The target is a metallopeptidase family protein.

Target sequence: MFPVSRERFEAAVMQAIEAIPAEFQPYLEDIHFLVADDSGLRLFGLYEGAGVLAETNLPPRITLFKDTHEHFAESWQELETQVRRTLEHEIGHHFQMGEQELPH

Starting binder sequence: MIPRKKLTKKERKEARKKTKKILKFAEKIEKKYKKKGKEDSPKGKKVKRYIRLAKFQLWILDSGNNDPDALGEIDVEELERIANEN

In silico complex, binder last:
């Protein structure tokens, strides 16, 4: 277990997003990235696609669960590495799902 | 996501080789669609998505991420069907 402040966790998430190569960045602009606590399920992340367009125009969401990352990490480096893995995993789902075109 | 079994070094090497072949195939299809002005057709857009997915998977493998679930599946049969259309 390696507890961190919400600010430090959010900074790690932002750095991980920024580390994704520039050629992919336009396709991430529609994604809402959220941080939440996960006190019961031990999920690292959750991708919610735009498959509910029939209801609303809500964008895809990627949620990272802070408590899960803290629970399994034993150092800052382990936590930071897992944040990158979680983002890469959930962004992979976004690309896999036959996603939206760029607005043009 | 639940912790998953990690890829071995051998499995990553094989996945990288397979993904590179798929990428080259998809890029050939895209080039044909561009020459015909059909790159923005529904099938041309699908080919662009497959290229983007394959490039992302290669980047994942090169970044040291060993999570097999981060490497979604590319439908090679659909790419072959698209390749056989004019």

All structures and binding effects here are computed rather than measured, and could be mistaken.

## Position 6

The first design changes K to P at binder position 6, a loop site with no steady target contact. In the model, this appears to leave binding unaffected. Proline makes no contact either, and the starting binder remains the parent sequence.

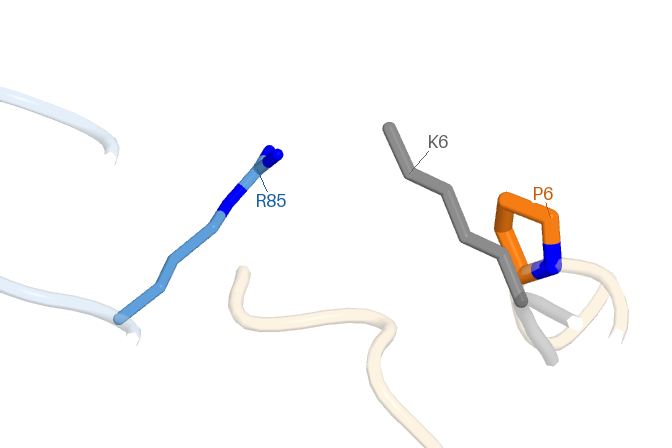
K to P at position 6 near target R85, with the old side chain gray, the new one orange and target residues blue. The close-ups each come from a single predicted structure, whose polar contacts are dashed; the text goes by what most predictions agree on, which may be fewer bonds.

## Position 55

The edit is K to Y at position 55 in helix 2, where lysine forms a salt bridge with target E23 and rests on F24. According to the structural model, binding decreases, so the edit is dropped. The design cannot be placed reliably, though losing the charge that pairs with E23 is a possible cause.

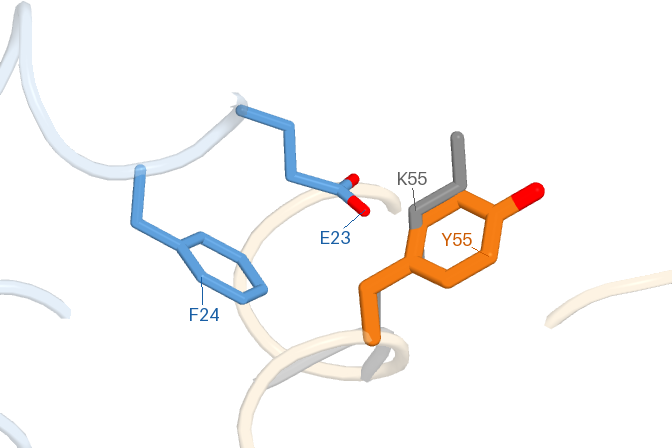
K to Y at position 55, overlaid on the parent's pose, with target E23 and F24.

## Positions 5 and 52

The edits are K to R at position 5, a loop site clear of the target, and R to I at position 52 in helix 2. R52 lies against target F24, Y27 and F95 and hydrogen-bonds to Y27. The modeled interface is plausibly more stable, and this becomes the parent sequence. R5 touches nothing, while I52 keeps all three aromatic partners without the hydrogen bond. A nonpolar side chain may suit these rings, but the edits are not tested apart.

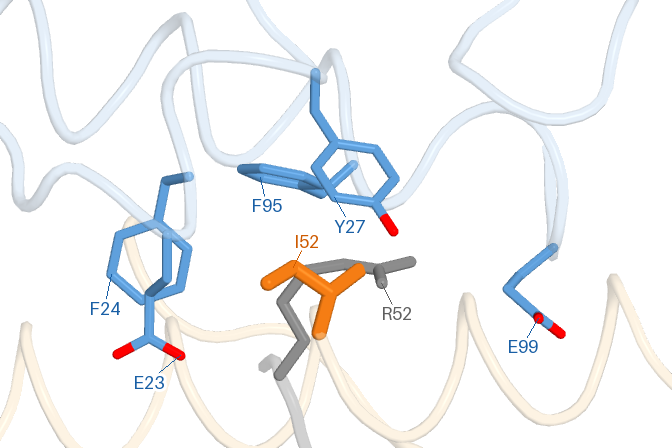
R to I at position 52, with target F24, Y27 and F95.

## Positions 49 and 52

This design changes R to I at position 49, which touches target V52 and L53 from helix 2, and I to Y at position 52, against the aromatic patch. The binder is predicted to hold the target less firmly, and neither edit is kept. I49 adds target Y27 and Y52 keeps the same partners, but binder K55 loses its salt bridge and binder K6 nears the like-charged target R85. These indirect changes may outweigh the added packing.

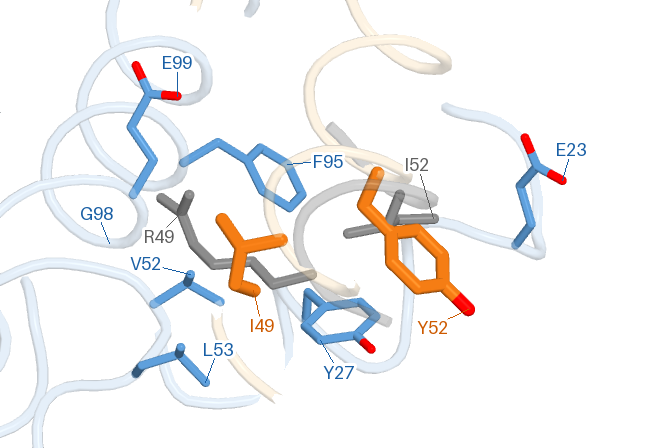
R to I at position 49 and I to Y at position 52, with target Y27, V52, L53 and F95.

## Positions 52 and 71

The edits are I to T at position 52, on the aromatic patch, and L to M at loop position 71, which grazes target Q96. The modeled pair appears to impair binding and is dropped. M71 makes no steady contact. T52 hydrogen-bonds to target Y27 but loses F95, perhaps because threonine offers too little nonpolar surface.

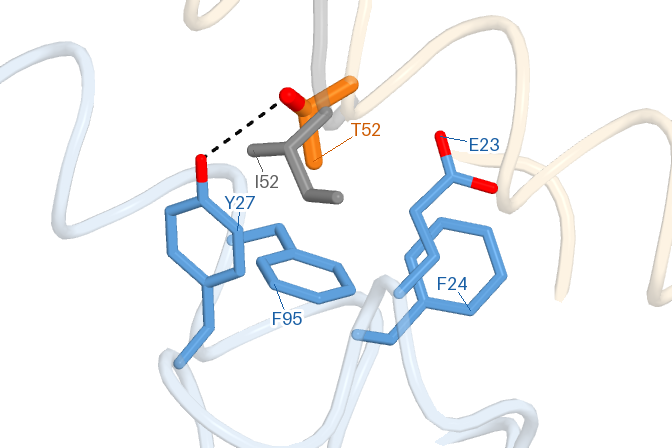
I to T at position 52, with target F24, Y27 and F95.

## Position 60

The edit is I to M at position 60 in helix 2, which rests on target E88. According to the model, binding increases, giving a new parent sequence. M60 still meets E88, and the binder's N-terminal loop now touches target F44, T86 and H89. The flexible, unbranched methionine may fit more easily, though its own contacts do not explain the gain.

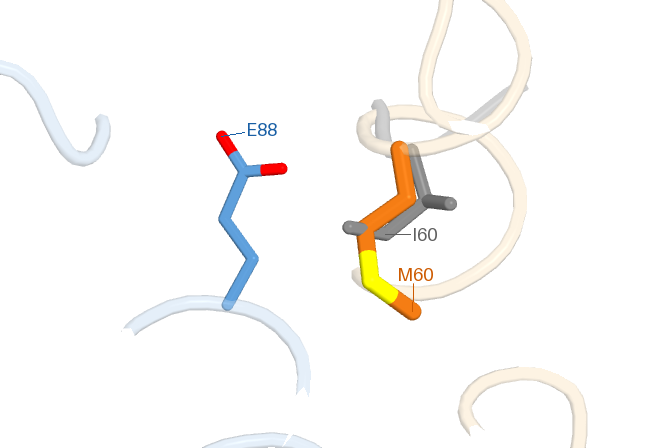
I to M at position 60, with target E88.

## Positions 46, 56 and 67

This design changes K to Q at position 46, F to N at position 56 and D to G at position 67. K46 brushes target L53 and E99, F56 in helix 2 sits against F24, I91 and F95, and D67 lacks steady contact. The predicted interface is far less stable, and the parent sequence stays. The binder shifts, Q46 hydrogen-bonds to the target's L53 backbone, and N56 loses I91. A small polar group in this hydrophobic site is a likely, though not isolated, cause.

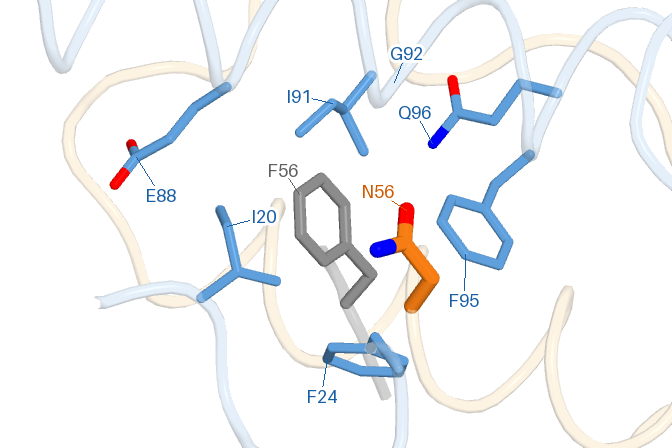
F to N at position 56, with target F24, I91 and F95.

## Positions 2, 52 and 71

The edits are I to G at position 2, I to R at position 52 and L to F at position 71. I2 skims target R42 and L43, I52 lies on the aromatic patch, and L71 has no steady partner. The binder is predicted to hold more firmly, and all three carry forward. The binder repositions and R52 regains its hydrogen bond to target Y27, while G2 and F71 make no steady contact. No single edit can be credited.

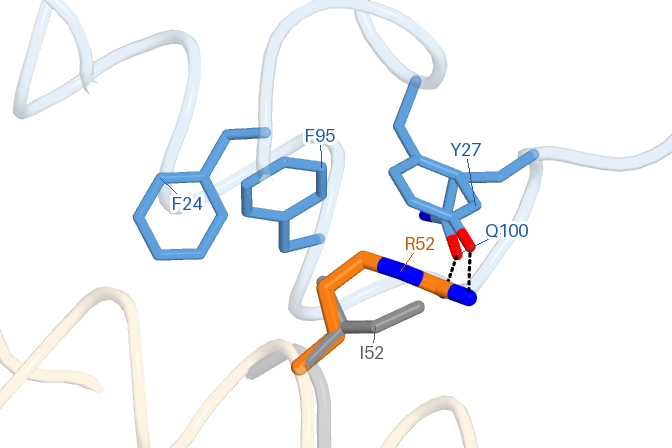
I to R at position 52, with target F24, Y27 and F95.

## Position 72

The edit is G to F at loop position 72, which only grazes target Q96. In the model it appears to impair binding, so glycine stays. The ring reaches target G92, H93 and Q96, but binder E73 loses its backbone hydrogen bond to Q96. The loop may need glycine's flexibility.

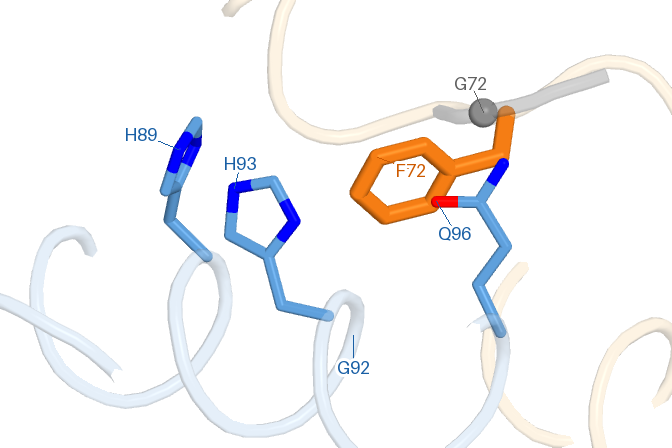
G to F at position 72, with target G92, H93 and Q96.

## Position 52

The edit is R to L at position 52, where arginine touches the three target aromatics and hydrogen-bonds to Y27. According to the model, binding increases, and this becomes the parent sequence. L52 keeps the rings and adds target V52. The binder shifts, bringing its R49 onto target V52 and L53 and its F56 onto E88. Leucine's nonpolar fit seems worth more than the hydrogen bond.

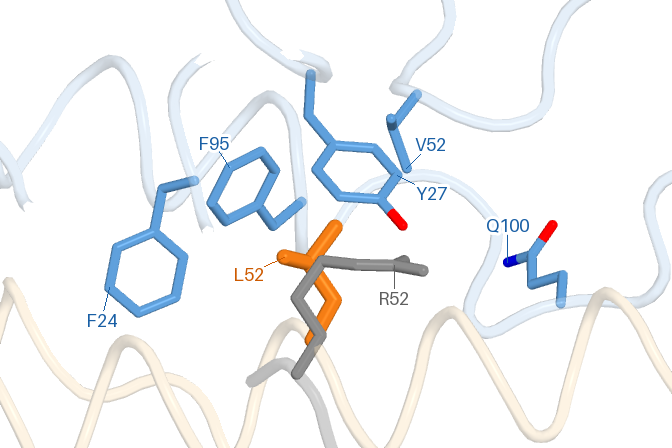
R to L at position 52, with target F24, Y27, V52 and F95.

## Positions 49, 52 and 55

This design changes R to Q at position 49, L to R at position 52 and K to T at position 55. R49 touches target V52 and L53 and hydrogen-bonds to the backbone of F95, Q96 and G98. L52 covers the aromatic patch, and K55 pairs with target E23. The modeled interface is far less stable, and the edits are discarded. Q49 keeps only target Q96 and G98, R52 loses F24 and V52, and T55 cannot form the salt bridge. The losses probably add up.

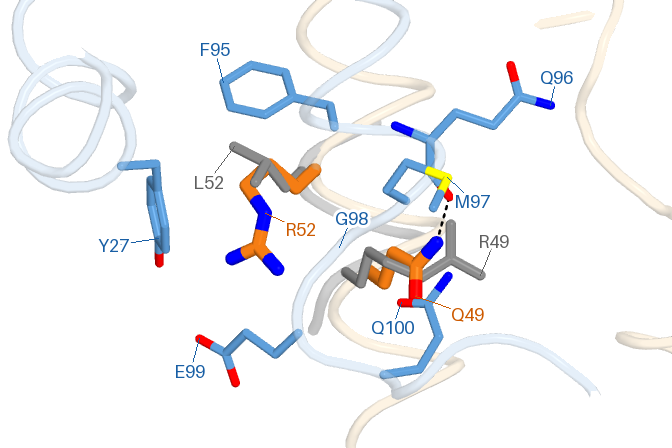
R to Q at position 49 and L to R at position 52, with target Y27, F95, Q96 and G98.

## Positions 57, 64 and 67

The edits are Q to H at position 57, G to A at position 64 and D to Y at position 67, which lightly touch target Q96, R85 and H89 respectively. The binder is predicted to hold far less firmly, so none is kept. Y67 packs against and hydrogen-bonds to target R85, but binder L52, F56 and E73 each lose a contact. Altering the loop may unseat helix 2.

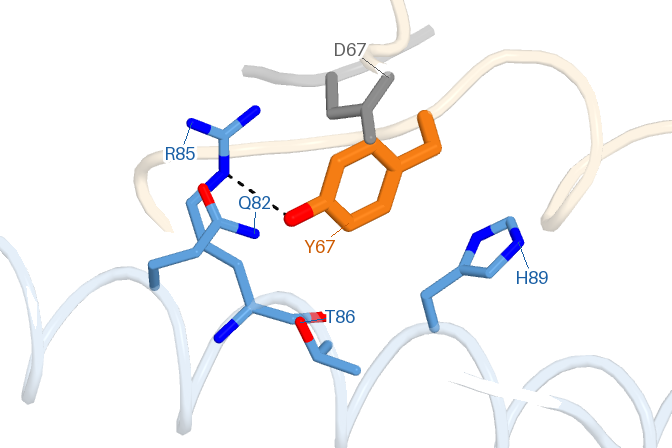
D to Y at position 67, with target R85 and H89.

## Position 42

The edit is P to E at position 42 in helix 2, which has no steady target partner. Modeled binding appears unaffected, and the parent sequence stays. Glutamate also remains off the interface.

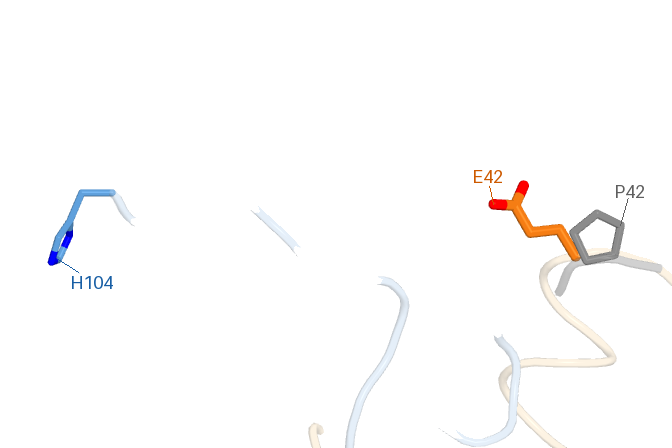
P to E at position 42, with target H104.

## Positions 4 and 30

This design changes R to F at loop position 4 and E to L at position 30 in helix 1, both without steady target contact. According to the model, binding is about the same, and neither is adopted. The new hydrophobic side chains find no partners.

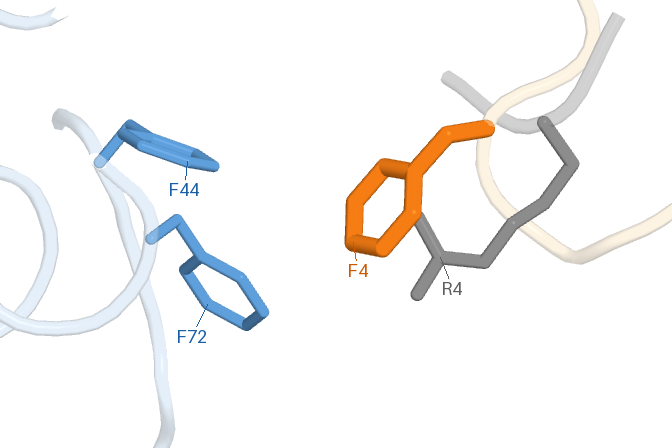
R to F at position 4, with target F44 and F72.

## Position 45

The edit is K to Y at position 45 in helix 2, which brushes target L53 and E55. The modeled interface is plausibly less stable, so lysine stays. Y45 only grazes E55, while binder L52 loses target F95 and binder K55 loses its salt bridge. The ring may disturb how the helix sits.

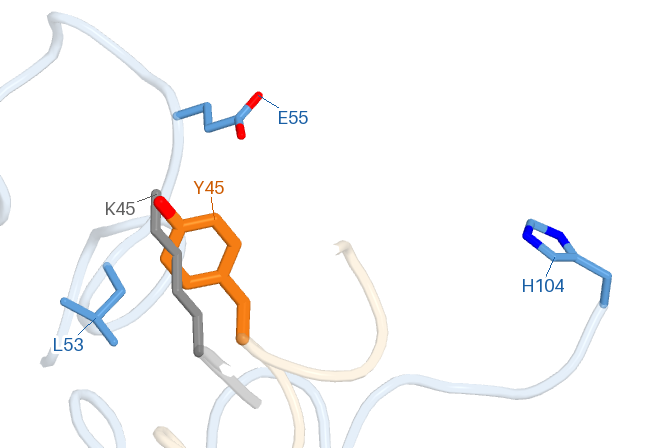
K to Y at position 45, with target L53 and E55.

## Positions 59 and 70

The edits are W to F at position 59, which covers target I20, P21, F24 and E88 from helix 2, and A to D at loop position 70, which grazes H89. The binder is predicted to hold about as firmly, and the parent sequence stays. F59 loses I20, and D70 hydrogen-bonds to target H89 but approaches the like-charged E88. Gains and losses may cancel.

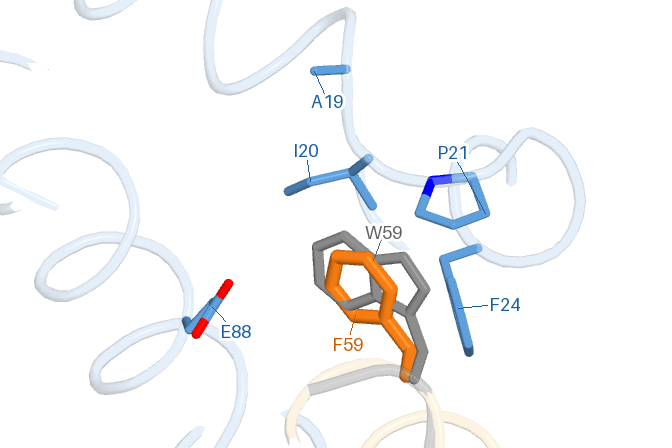
W to F at position 59, with target I20, P21, F24 and E88.

## Positions 46, 67 and 73

This design changes K to W at position 46, D to L at position 67 and E to H at position 73. K46 skims target L53, E101 and L102, D67 grazes H89, and E73 has a backbone hydrogen bond to Q96. In the model, the trio greatly impairs binding and is dropped. All three find new packing, W46 on target L102 and P103, but the binder shifts and the Q96 hydrogen bond disappears. Peripheral contacts may be pulling it out of place.

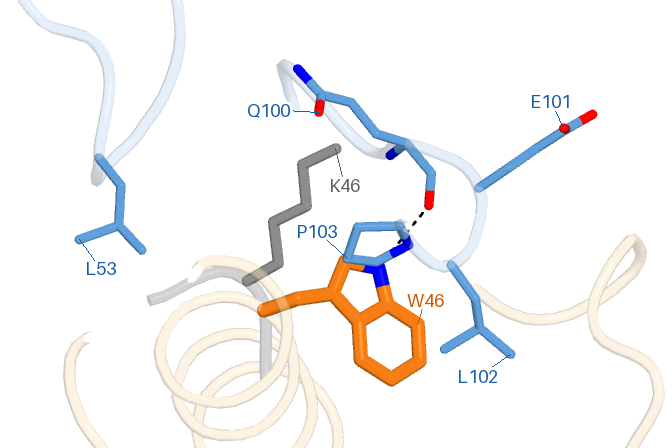
K to W at position 46, with target L102 and P103.

## Position 4

The edit is R to F at position 4 alone, where arginine has no steady target contact. According to the model, binding is unaffected, so arginine stays. Phenylalanine again finds no partner.

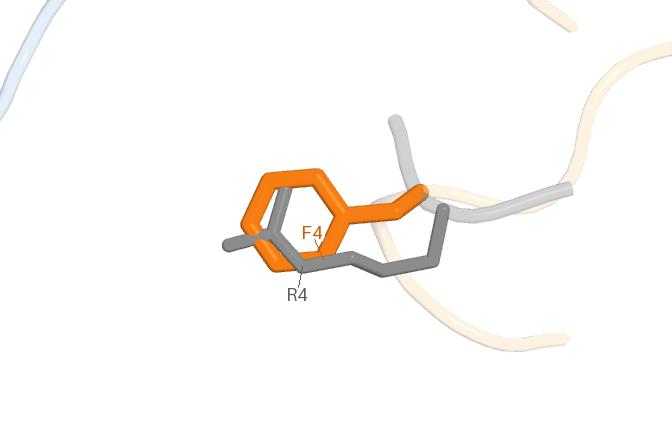
R to F at position 4, with no target residue close enough to draw.

## Position 49

The edit is R to K at position 49, which touches target V52 and L53 and hydrogen-bonds to the target backbone. The modeled interface is plausibly as stable as before, and the parent sequence stays. K49 keeps the packing without the hydrogen bonds, suggesting they are dispensable.

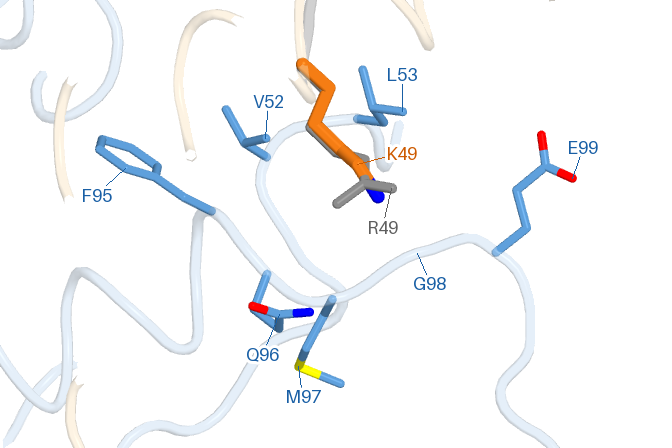
R to K at position 49, with target V52, L53, F95, Q96 and G98.

## What the target wants

The best design carries G2, R5, L52, M60 and F71, and is predicted to bind far better than the start.

Final binder sequence: MGPRRKLTKKERKEARKKTKKILKFAEKIEKKYKKKGKEDSPKGKKVKRYILLAKFQLWMLDSGNNDPDAFGEIDVEELERIANEN

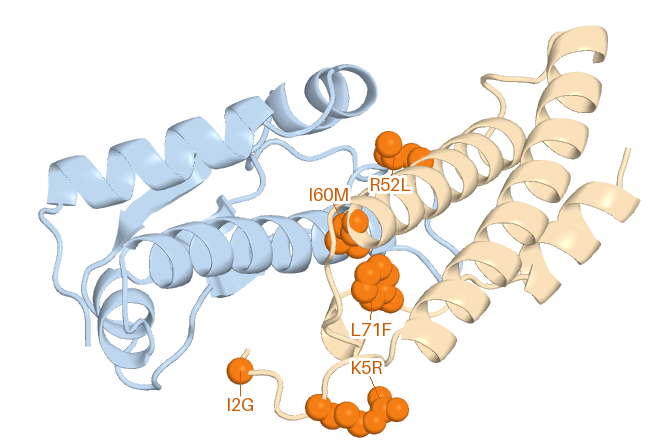
The final complex, with the target pale blue, the binder pale orange and side chains that differ from the start as orange spheres.

The predictions favor a binder whose helix 2 covers the target's hydrophobic surface around F24, Y27, I91 and F95. On the binder, they favor leucine at 52, an aromatic ring at 56 and methionine over isoleucine at 60. Tryptophan at 59 covers target I20 and P21, though phenylalanine may serve. Lysine at 55 pairs with target E23, and either arginine or lysine suits 49. Glycine at 72 seems to preserve the neighboring backbone hydrogen bond to target Q96.

The predictions disfavor tyrosine at 45 or 55 and phenylalanine at 72. Small polar residues at 52 or 56 and bulky ones at 46 or 67 also look risky, though they appear only alongside other edits. Extra contacts at the rim tend not to help when those along helix 2 are lost.